# Mutating a nanobody against ribosomal protein uL11

The target is large ribosomal subunit protein uL11 from Thermoplasma volcanium.

Target sequence: MAQSVKTMVEGGKATTGPPIGPALGPLGLNVAQVVKEINEKTKEFQGMQVPVTVTVIDPETKKYEITVGVPPTSALLKKELGLEKGASKKKEAVAGNATLEQIKNVAIKKMPSMLAKDLKSAVLEVLGTCVAMGINVEGKDPKEVQKLIKSGQIKIEQ

Starting nanobody, numbered sequentially rather than by an antibody scheme: QVQLVESGGGLVQAGGSLRLSCAASGISIIYSNLAWYRQDPGKQRALVARIYLGGRTTYDDSVKGRFTISRDNAKNTVHLQMNSLKPEDTAVYYCNARNLLSKTDYWGQGTQVTVSS

In silico complex, binder last:
């Protein structure tokens, strides 16, 4: 079984200290290099705790892989919109309003964990989460924005 | 500091193969569209191959079936496998990454590919 270290880091701000340094040092890995790679892979998640797994592929050659977990779409939306303590209102009240650019940013960040193969499909999925959360998009019902995207009236180009 | 570093170029006889590599540092390519461009003397850079964030690829007509672009997000690299090389493929090849979140383009220094008759 390959050895791995699982930890939570604040995106872009991993350090060589505990728990990463003490976990990786005994495995013979270059802790500074691993931390640098973690920060490169997680910089788009600044301000969020991000699960990271470092797996030793070959102990003899010190090969390793870094896997970064992606936060839930709802958490990404809250961070993108500055709603980090959630919506404070019942369903009738609009919890927030997103621009299409903000929706695209969330979709891009989520795509590594999605089955969607293009940005249009990923955006439609994020809009579905907006429906569930009561978030408007461009001041409109996200279902309406989905219709406009599907009809081609709003173009999502990669 | 963001860097893209190309390698794998060189001199090869017609019909041969080369594998170009581009290693990125200072930024993750996971949110980027990646491409290889070529530049002939006195001309603007021209797209040779692109691989999109979701894995779709596009190729210039002159290289379809001969060149394959690929990406390795875990190793932060992009590659161009160049088969059945022709003298017309001689050029400086550049790695490009367009980060979709920042909308920033990054370019490598270029690597010379020379195909002799």
């Amino acid at each position: 079984m390959a050895q791995s270290v699982k930890t939570m880091v604040e995106g872009g701000k991993a350090t060589t200290g505990p728990p990463i340094g003490p976990a990786l040092g005994p495995l013979g890995l270059n802790v500074a290099q691993v931390v640098k790679e973690i920060n490169e892979k997680t910089k788009e998640f600044q301000g969020m705790q991000v699960p990271v797994t470092v797996t030793v592929i070959d102990p003899e050659t010190k090969k390793y892989e870094i896997t970064v977990g992606v936060p839930p779409t709802s958490a990404l939306l809250k961070k993108e919109l500055g709603l980090e303590k959630g919506a404070s209102k019942k369903k009738e009240a609009v919890a927030g309003n997103a621009t299409l650019e903000q929706i695209k940013n969330v979709a891009i960040k989520k795509m590594p964990s999605m089955l969607a193969k293009d940005l249009k499909s990923a955006v439609l999925e994020v809009l579905g989460t907006c429906v569930a959360m009561g978030i408007n998009v461009e001041g409109k019902d996200p279902k309406e924005v989905q219709k406009l995207i599907k009809s081609g009236q709003i173009k999502i180009e990669q | 500091q963001v860097q893209l570093v190309e390698s794998g170029g060189g001199l090869v006889q017609a019909g041969g193969s080369l594998r170009l590599s581009c290693a990125a540092s200072g930024i993750s390519i996971i949110y980027s569209n990646l491409a290889w461009y070529r530049q002939d003397p006195g001309k603007q850079r021209a797209l040779v191959a692109r691989i999109y964030l979701g894995g779709r690829t596009t190729y210039d007509d002159s290289v379809k079936g001969r060149f394959t672009i690929s990406r390795d997000n875990a190793k932060n690299t992009v590659h161009l496998q160049m088969n059945s090389l022709k003298p017309e493929d001689t050029a400086v090849y550049y790695c490009n990454a367009r980060n979709l979140l920042s909308k920033t383009d990054y370019w490598g220094q270029g690597t010379q590919v020379t195909v002799s008759s």

All structures and effects described here are computed predictions, and real binding may differ.

## Trial 1: L101H

In the starting design, which serves as the first working design, Leu101 of CDR3 lies against the target's Glu44, Asn105, Ile108 and Lys109. L101H replaces it with histidine.

Predicted affinity is much lower, and the variant has no reliable docking position. A polar ring is probably a poor substitute for leucine against Ile108 and the hydrocarbon stretches of the neighboring side chains.

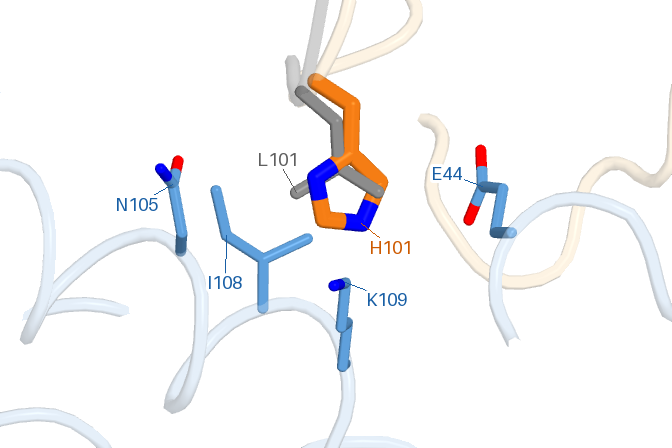
L101H with target residues Glu44, Asn105, Ile108 and Lys109; in all close-ups the old side chain is gray, the new one orange and the target blue. These views use one predicted model apiece and draw its polar contacts as dashes; the text counts only contacts that most of the models share.

## Trial 2: L100V

The adjacent CDR3 residue, Leu100, touches the helical target residue Ile108. L100V shortens it by one carbon and moves the branch closer to the backbone.

This is expected to reduce affinity sharply. The binder's placement becomes uncertain, so new contacts cannot be assigned. Valine is still hydrophobic, which suggests that leucine's reach or shape matters here.

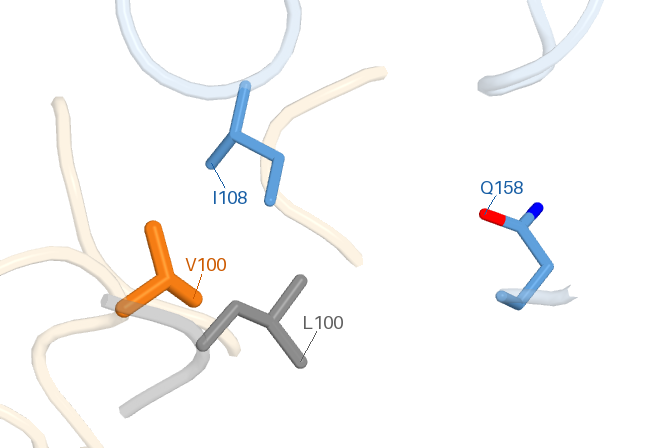
L100V with the target's Ile108 and Gln158.

## Trial 3: L101K

L101K puts a flexible, positively charged lysine where Leu101 meets the target's Glu44, Asn105, Ile108 and Lys109.

Predicted affinity falls steeply, and no convincing arrangement of the complex emerges. Lysine could in principle pair with Glu44, but it also brings charge near Ile108 and the like-charged Lys109. Losing leucine's compact packing probably outweighs any attraction.

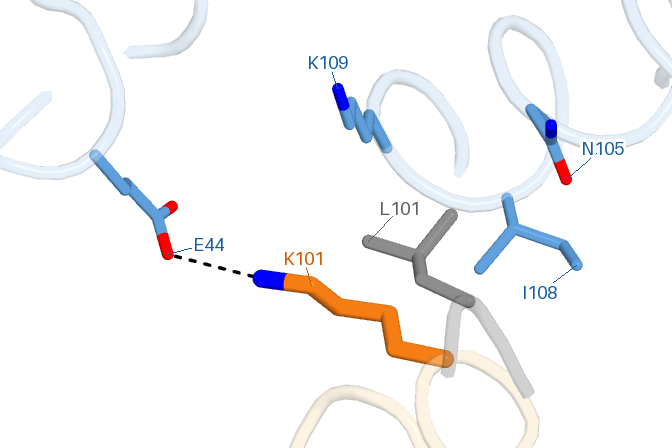
L101K with the target's Glu44, Asn105, Ile108 and Lys109.

## Trial 4: L53G

Leu53 in CDR2 rests on two nonpolar helical residues of the target, Ile108 and Met111. L53G removes its side chain.

The mutation is expected to reduce affinity greatly, and it leaves the binding geometry unresolved. Glycine has nothing with which to cover this hydrophobic patch, and it may also loosen the loop.

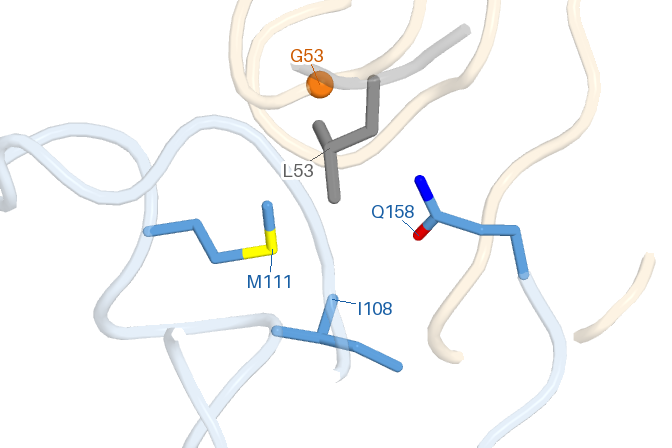
L53G with the target's Ile108, Met111 and Gln158.

## Trial 5: Y31F

Tyr31 in CDR1 spans the target's Glu44, Ile108, Lys109 and Pro112. Y31F keeps the ring and drops the hydroxyl.

Predicted affinity is essentially unchanged, and the working design keeps tyrosine. Phe31 touches the same residues, along with the target's Phe45. The hydroxyl therefore seems to contribute little, and the extra contact brings no evident benefit.

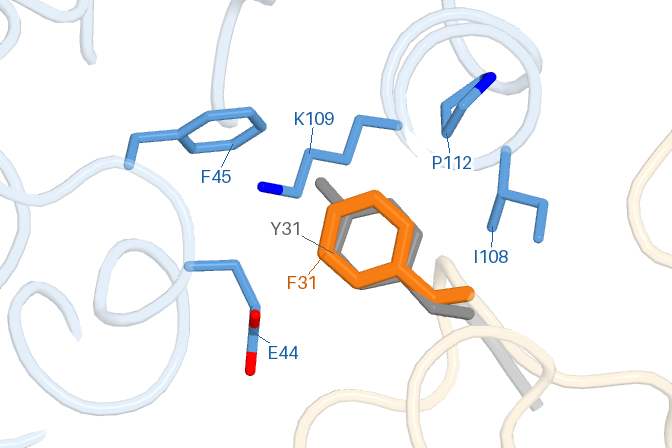
Y31F with the target's Glu44, Phe45, Ile108, Lys109 and Pro112.

## Trial 6: L101I

L101I exchanges Leu101 for its isomer, altering the shape presented to the target's Glu44, Asn105, Ile108 and Lys109.

Predicted affinity is lower, though the drop is smaller than with histidine or lysine. Again the docking is uncertain. Staying hydrophobic may soften the loss, but isoleucine branches next to the backbone and probably cannot fill the space as leucine does.

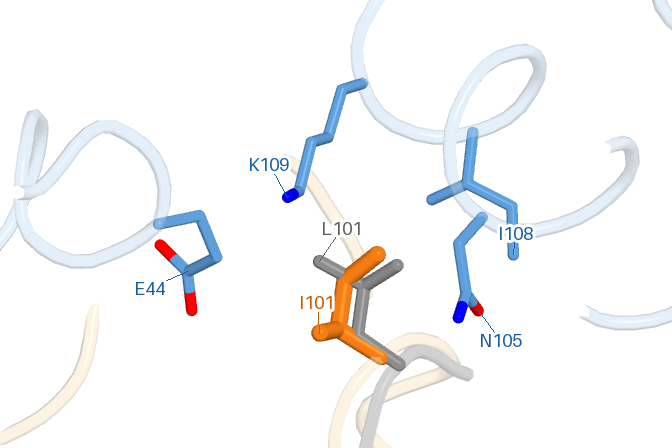
L101I with the target's Glu44, Asn105, Ile108 and Lys109.

## Trial 7: L100Y

L100Y places a large aromatic side chain where the binder's Leu100 meets the target's Ile108.

A large loss of affinity is predicted, with no dependable model of the complex. The rigid ring may be hard to accommodate. Since the smaller valine also fares badly, this position seems to need a particular fit.

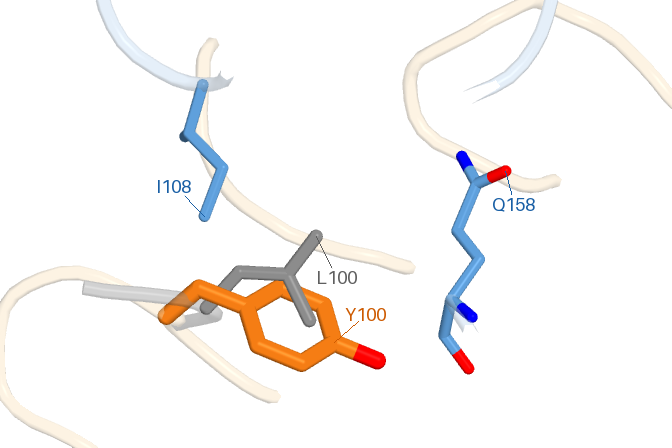
L100Y, with the variant laid onto the earlier design's pose, beside the target's Ile108 and Gln158.

## Trial 8: K103Y

Lys103 in CDR3 forms a salt bridge with Glu101 on a target helix. K103Y substitutes an uncharged aromatic residue.

This is expected to reduce affinity substantially, and the nanobody no longer settles clearly on the target. Tyrosine cannot complement the glutamate's charge, so loss of the salt bridge is a likely cause.

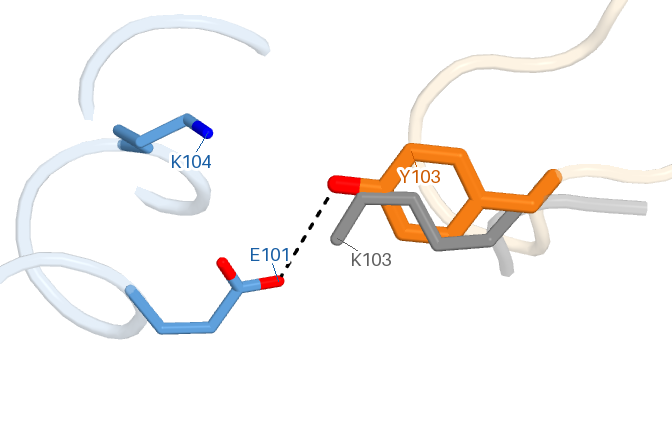
K103Y with the target's Glu101 and Lys104.

## Trial 9: I30L

Ile30 in CDR1 sits against the target's Pro112. I30L swaps it for leucine.

Predicted affinity stays about level, so isoleucine remains. Leu30 makes the same contact with Pro112. Unlike position 101, this site appears to accept either branching pattern, perhaps because touching a single proline places few demands on shape.

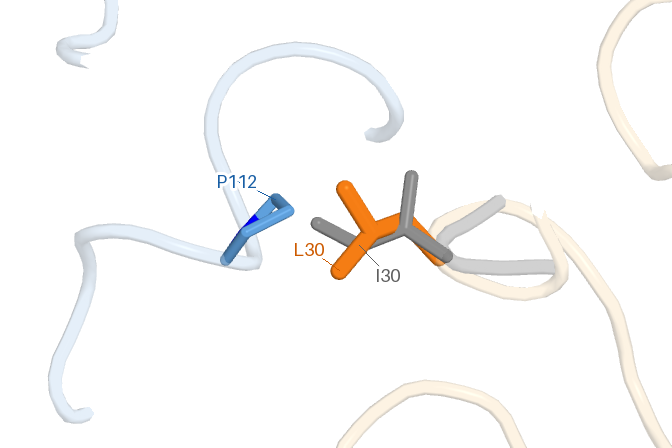
I30L with the target's Pro112.

## Trial 10: L100N

L100N replaces Leu100, which contacts the target's Ile108, with a polar residue of similar outline.

Predicted affinity is lower, although less so than with valine or tyrosine, and the binding position is again doubtful. An amide is a poor partner for isoleucine. The milder loss may reflect asparagine branching at the same carbon as leucine, which would make shape important alongside hydrophobicity.

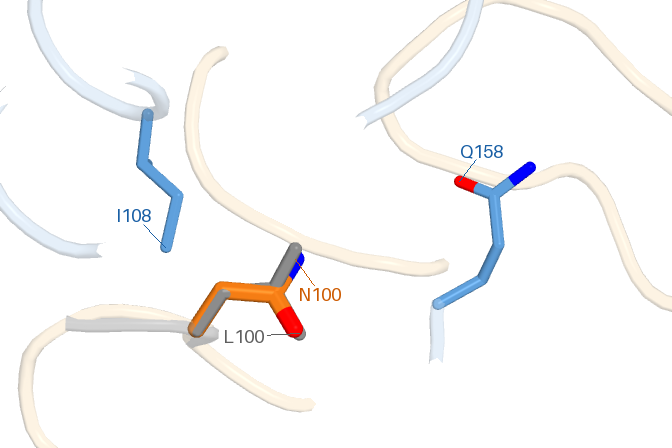
L100N with the target's Ile108 and Gln158.

## Trial 11: K103N

K103N puts a short, neutral amide in place of Lys103, the salt-bridge partner of the target's Glu101.

The change is expected to reduce affinity, and it yields no trustworthy docked structure. Both replacements at this position remove the positive charge, supporting a role for the ion pair. The contacts do not reveal why asparagine costs less than tyrosine.

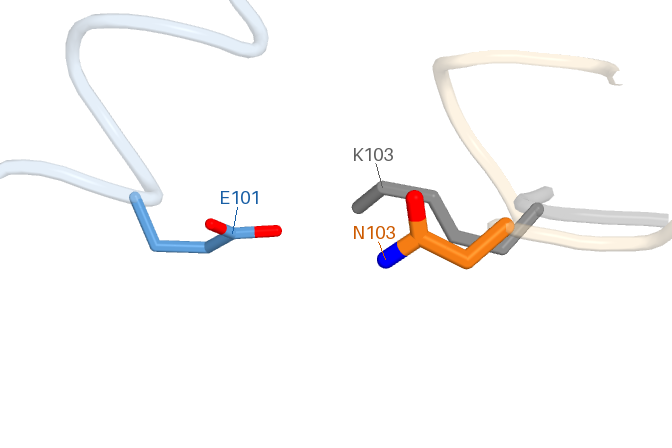
K103N with the target's Glu101.

## Trial 12: L53N

L53N introduces asparagine where Leu53 covers the target's Ile108 and Met111.

Predicted affinity is far lower, and the binder's orientation cannot be established. Taken with the glycine result, this suggests that the patch needs a substantial nonpolar side chain. An amide would give up hydrogen bonds to water with little in return.

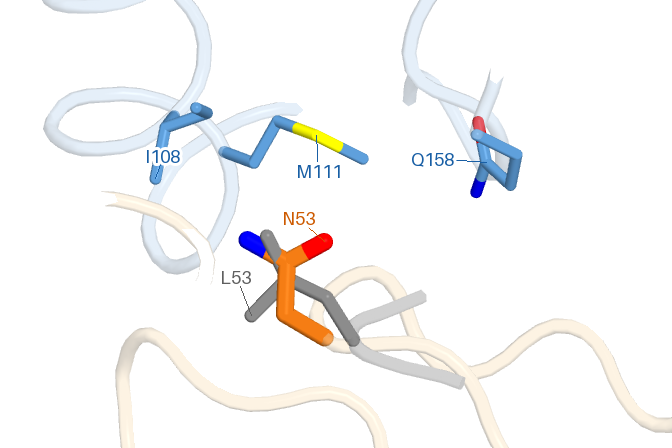
L53N with the target's Ile108, Met111 and Gln158.

## Trial 13: Y52N

Tyr52 in CDR2 leans on Gln158, the last residue of the target sequence. Y52N trades its ring for a small amide.

There is no appreciable change in predicted affinity, and tyrosine is retained. Asn52 only grazes the target's Lys117, Asp118 and Gln158. The ring's contact with the chain end thus seems dispensable, in contrast to the packing next door at position 53.

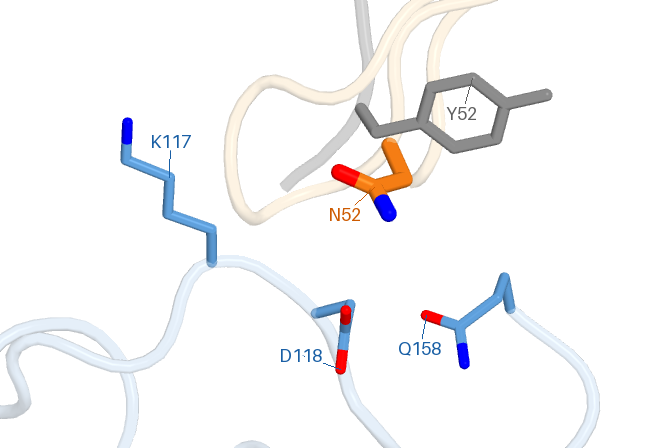
Y52N with the target's Lys117, Asp118 and Gln158.

## Trial 14: Y31R

Y31R places a long, positively charged arginine where Tyr31 lies against the target's Glu44, Ile108, Lys109 and Pro112.

The mutation is expected to enhance affinity, and it enters the working design. Arg31 forms a salt bridge with Glu44 and hydrogen bonds to the backbone of Ile108 and Lys109, while still packing against those two residues.

Arginine probably suits this spot because its stem preserves packing while its guanidinium group donates several hydrogen bonds, linking an acidic loop residue with backbone oxygens of the helix. Neither tyrosine nor phenylalanine offers that combination.

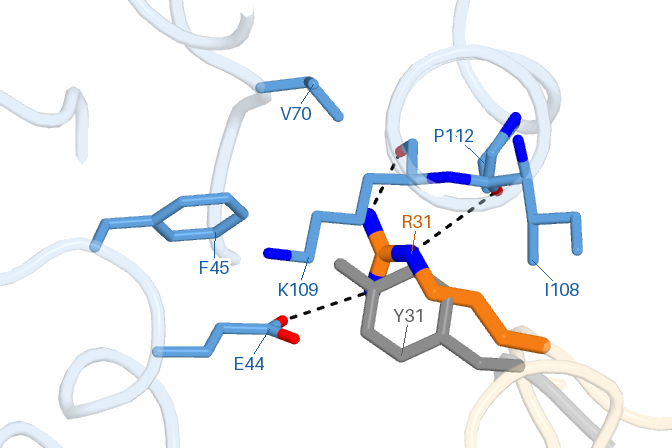
Y31R with the target's Glu44, Phe45, Val70, Ile108, Lys109 and Pro112.

## Trial 15: L53M

In the working design, now carrying Arg31, Leu53 contacts the target's Ile108 and Met111. L53M gives it a longer, unbranched side chain.

Predicted affinity is higher, and methionine is kept. Met53 holds both contacts, extends to the target's Pro112 and makes a backbone hydrogen bond with Gln158. Elsewhere, the binder's Ser28 picks up packing with the target's Lys41, and Leu101 with Glu44.

Methionine likely provides the nonpolar surface that glycine and asparagine lack, with enough reach to cover more of the patch. Small shifts across the interface may also contribute.

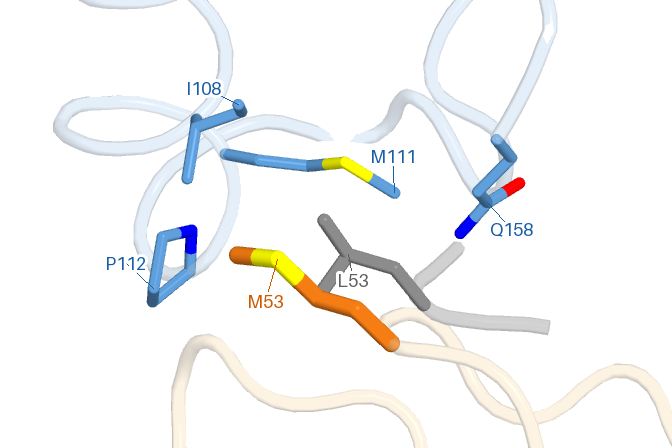
L53M with the target's Ile108, Met111, Pro112 and Gln158.

## The final design: Y31R + L53M

The best design overall carries Y31R + L53M. Its predicted affinity is much higher than that of the starting nanobody, and its interface is modelled with confidence.

Final sequence: QVQLVESGGGLVQAGGSLRLSCAASGISIIRSNLAWYRQDPGKQRALVARIYMGGRTTYDDSVKGRFTISRDNAKNTVHLQMNSLKPEDTAVYYCNARNLLSKTDYWGQGTQVTVSS

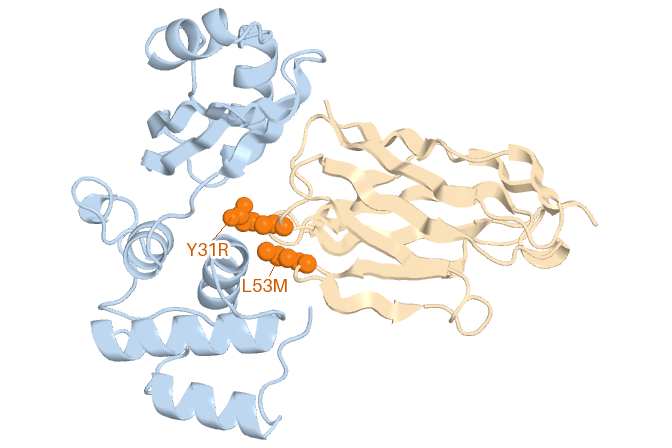
The final complex, with the target pale blue, the binder pale orange and the side chains that differ from the start shown as orange spheres.

## What this target wants from a binder

The predictions favor a binder that surrounds the target's Ile108, which is touched by binder positions 31, 53, 100 and 101. Position 53 does best with a long, flexible hydrophobic residue, methionine, that also covers the target's Met111 and Pro112. At positions 100 and 101, leucine is preferred over every alternative tried.

Around this core, the predictions favor positive charges with specific partners. The binder's Arg31 pairs with the target's Glu44 and bonds to the helix backbone, while its Lys103 pairs with the target's Glu101. Binder positions 30 and 52 appear more forgiving, although each is probed with only one substitution.

The changes to avoid, on these predictions, are glycine or asparagine at 53, polar or charged residues in place of the two CDR3 leucines, and loss of the charge at 103. Even valine at 100 and isoleucine at 101 are expected to reduce affinity, so a side chain's shape deserves as much attention as its chemical class.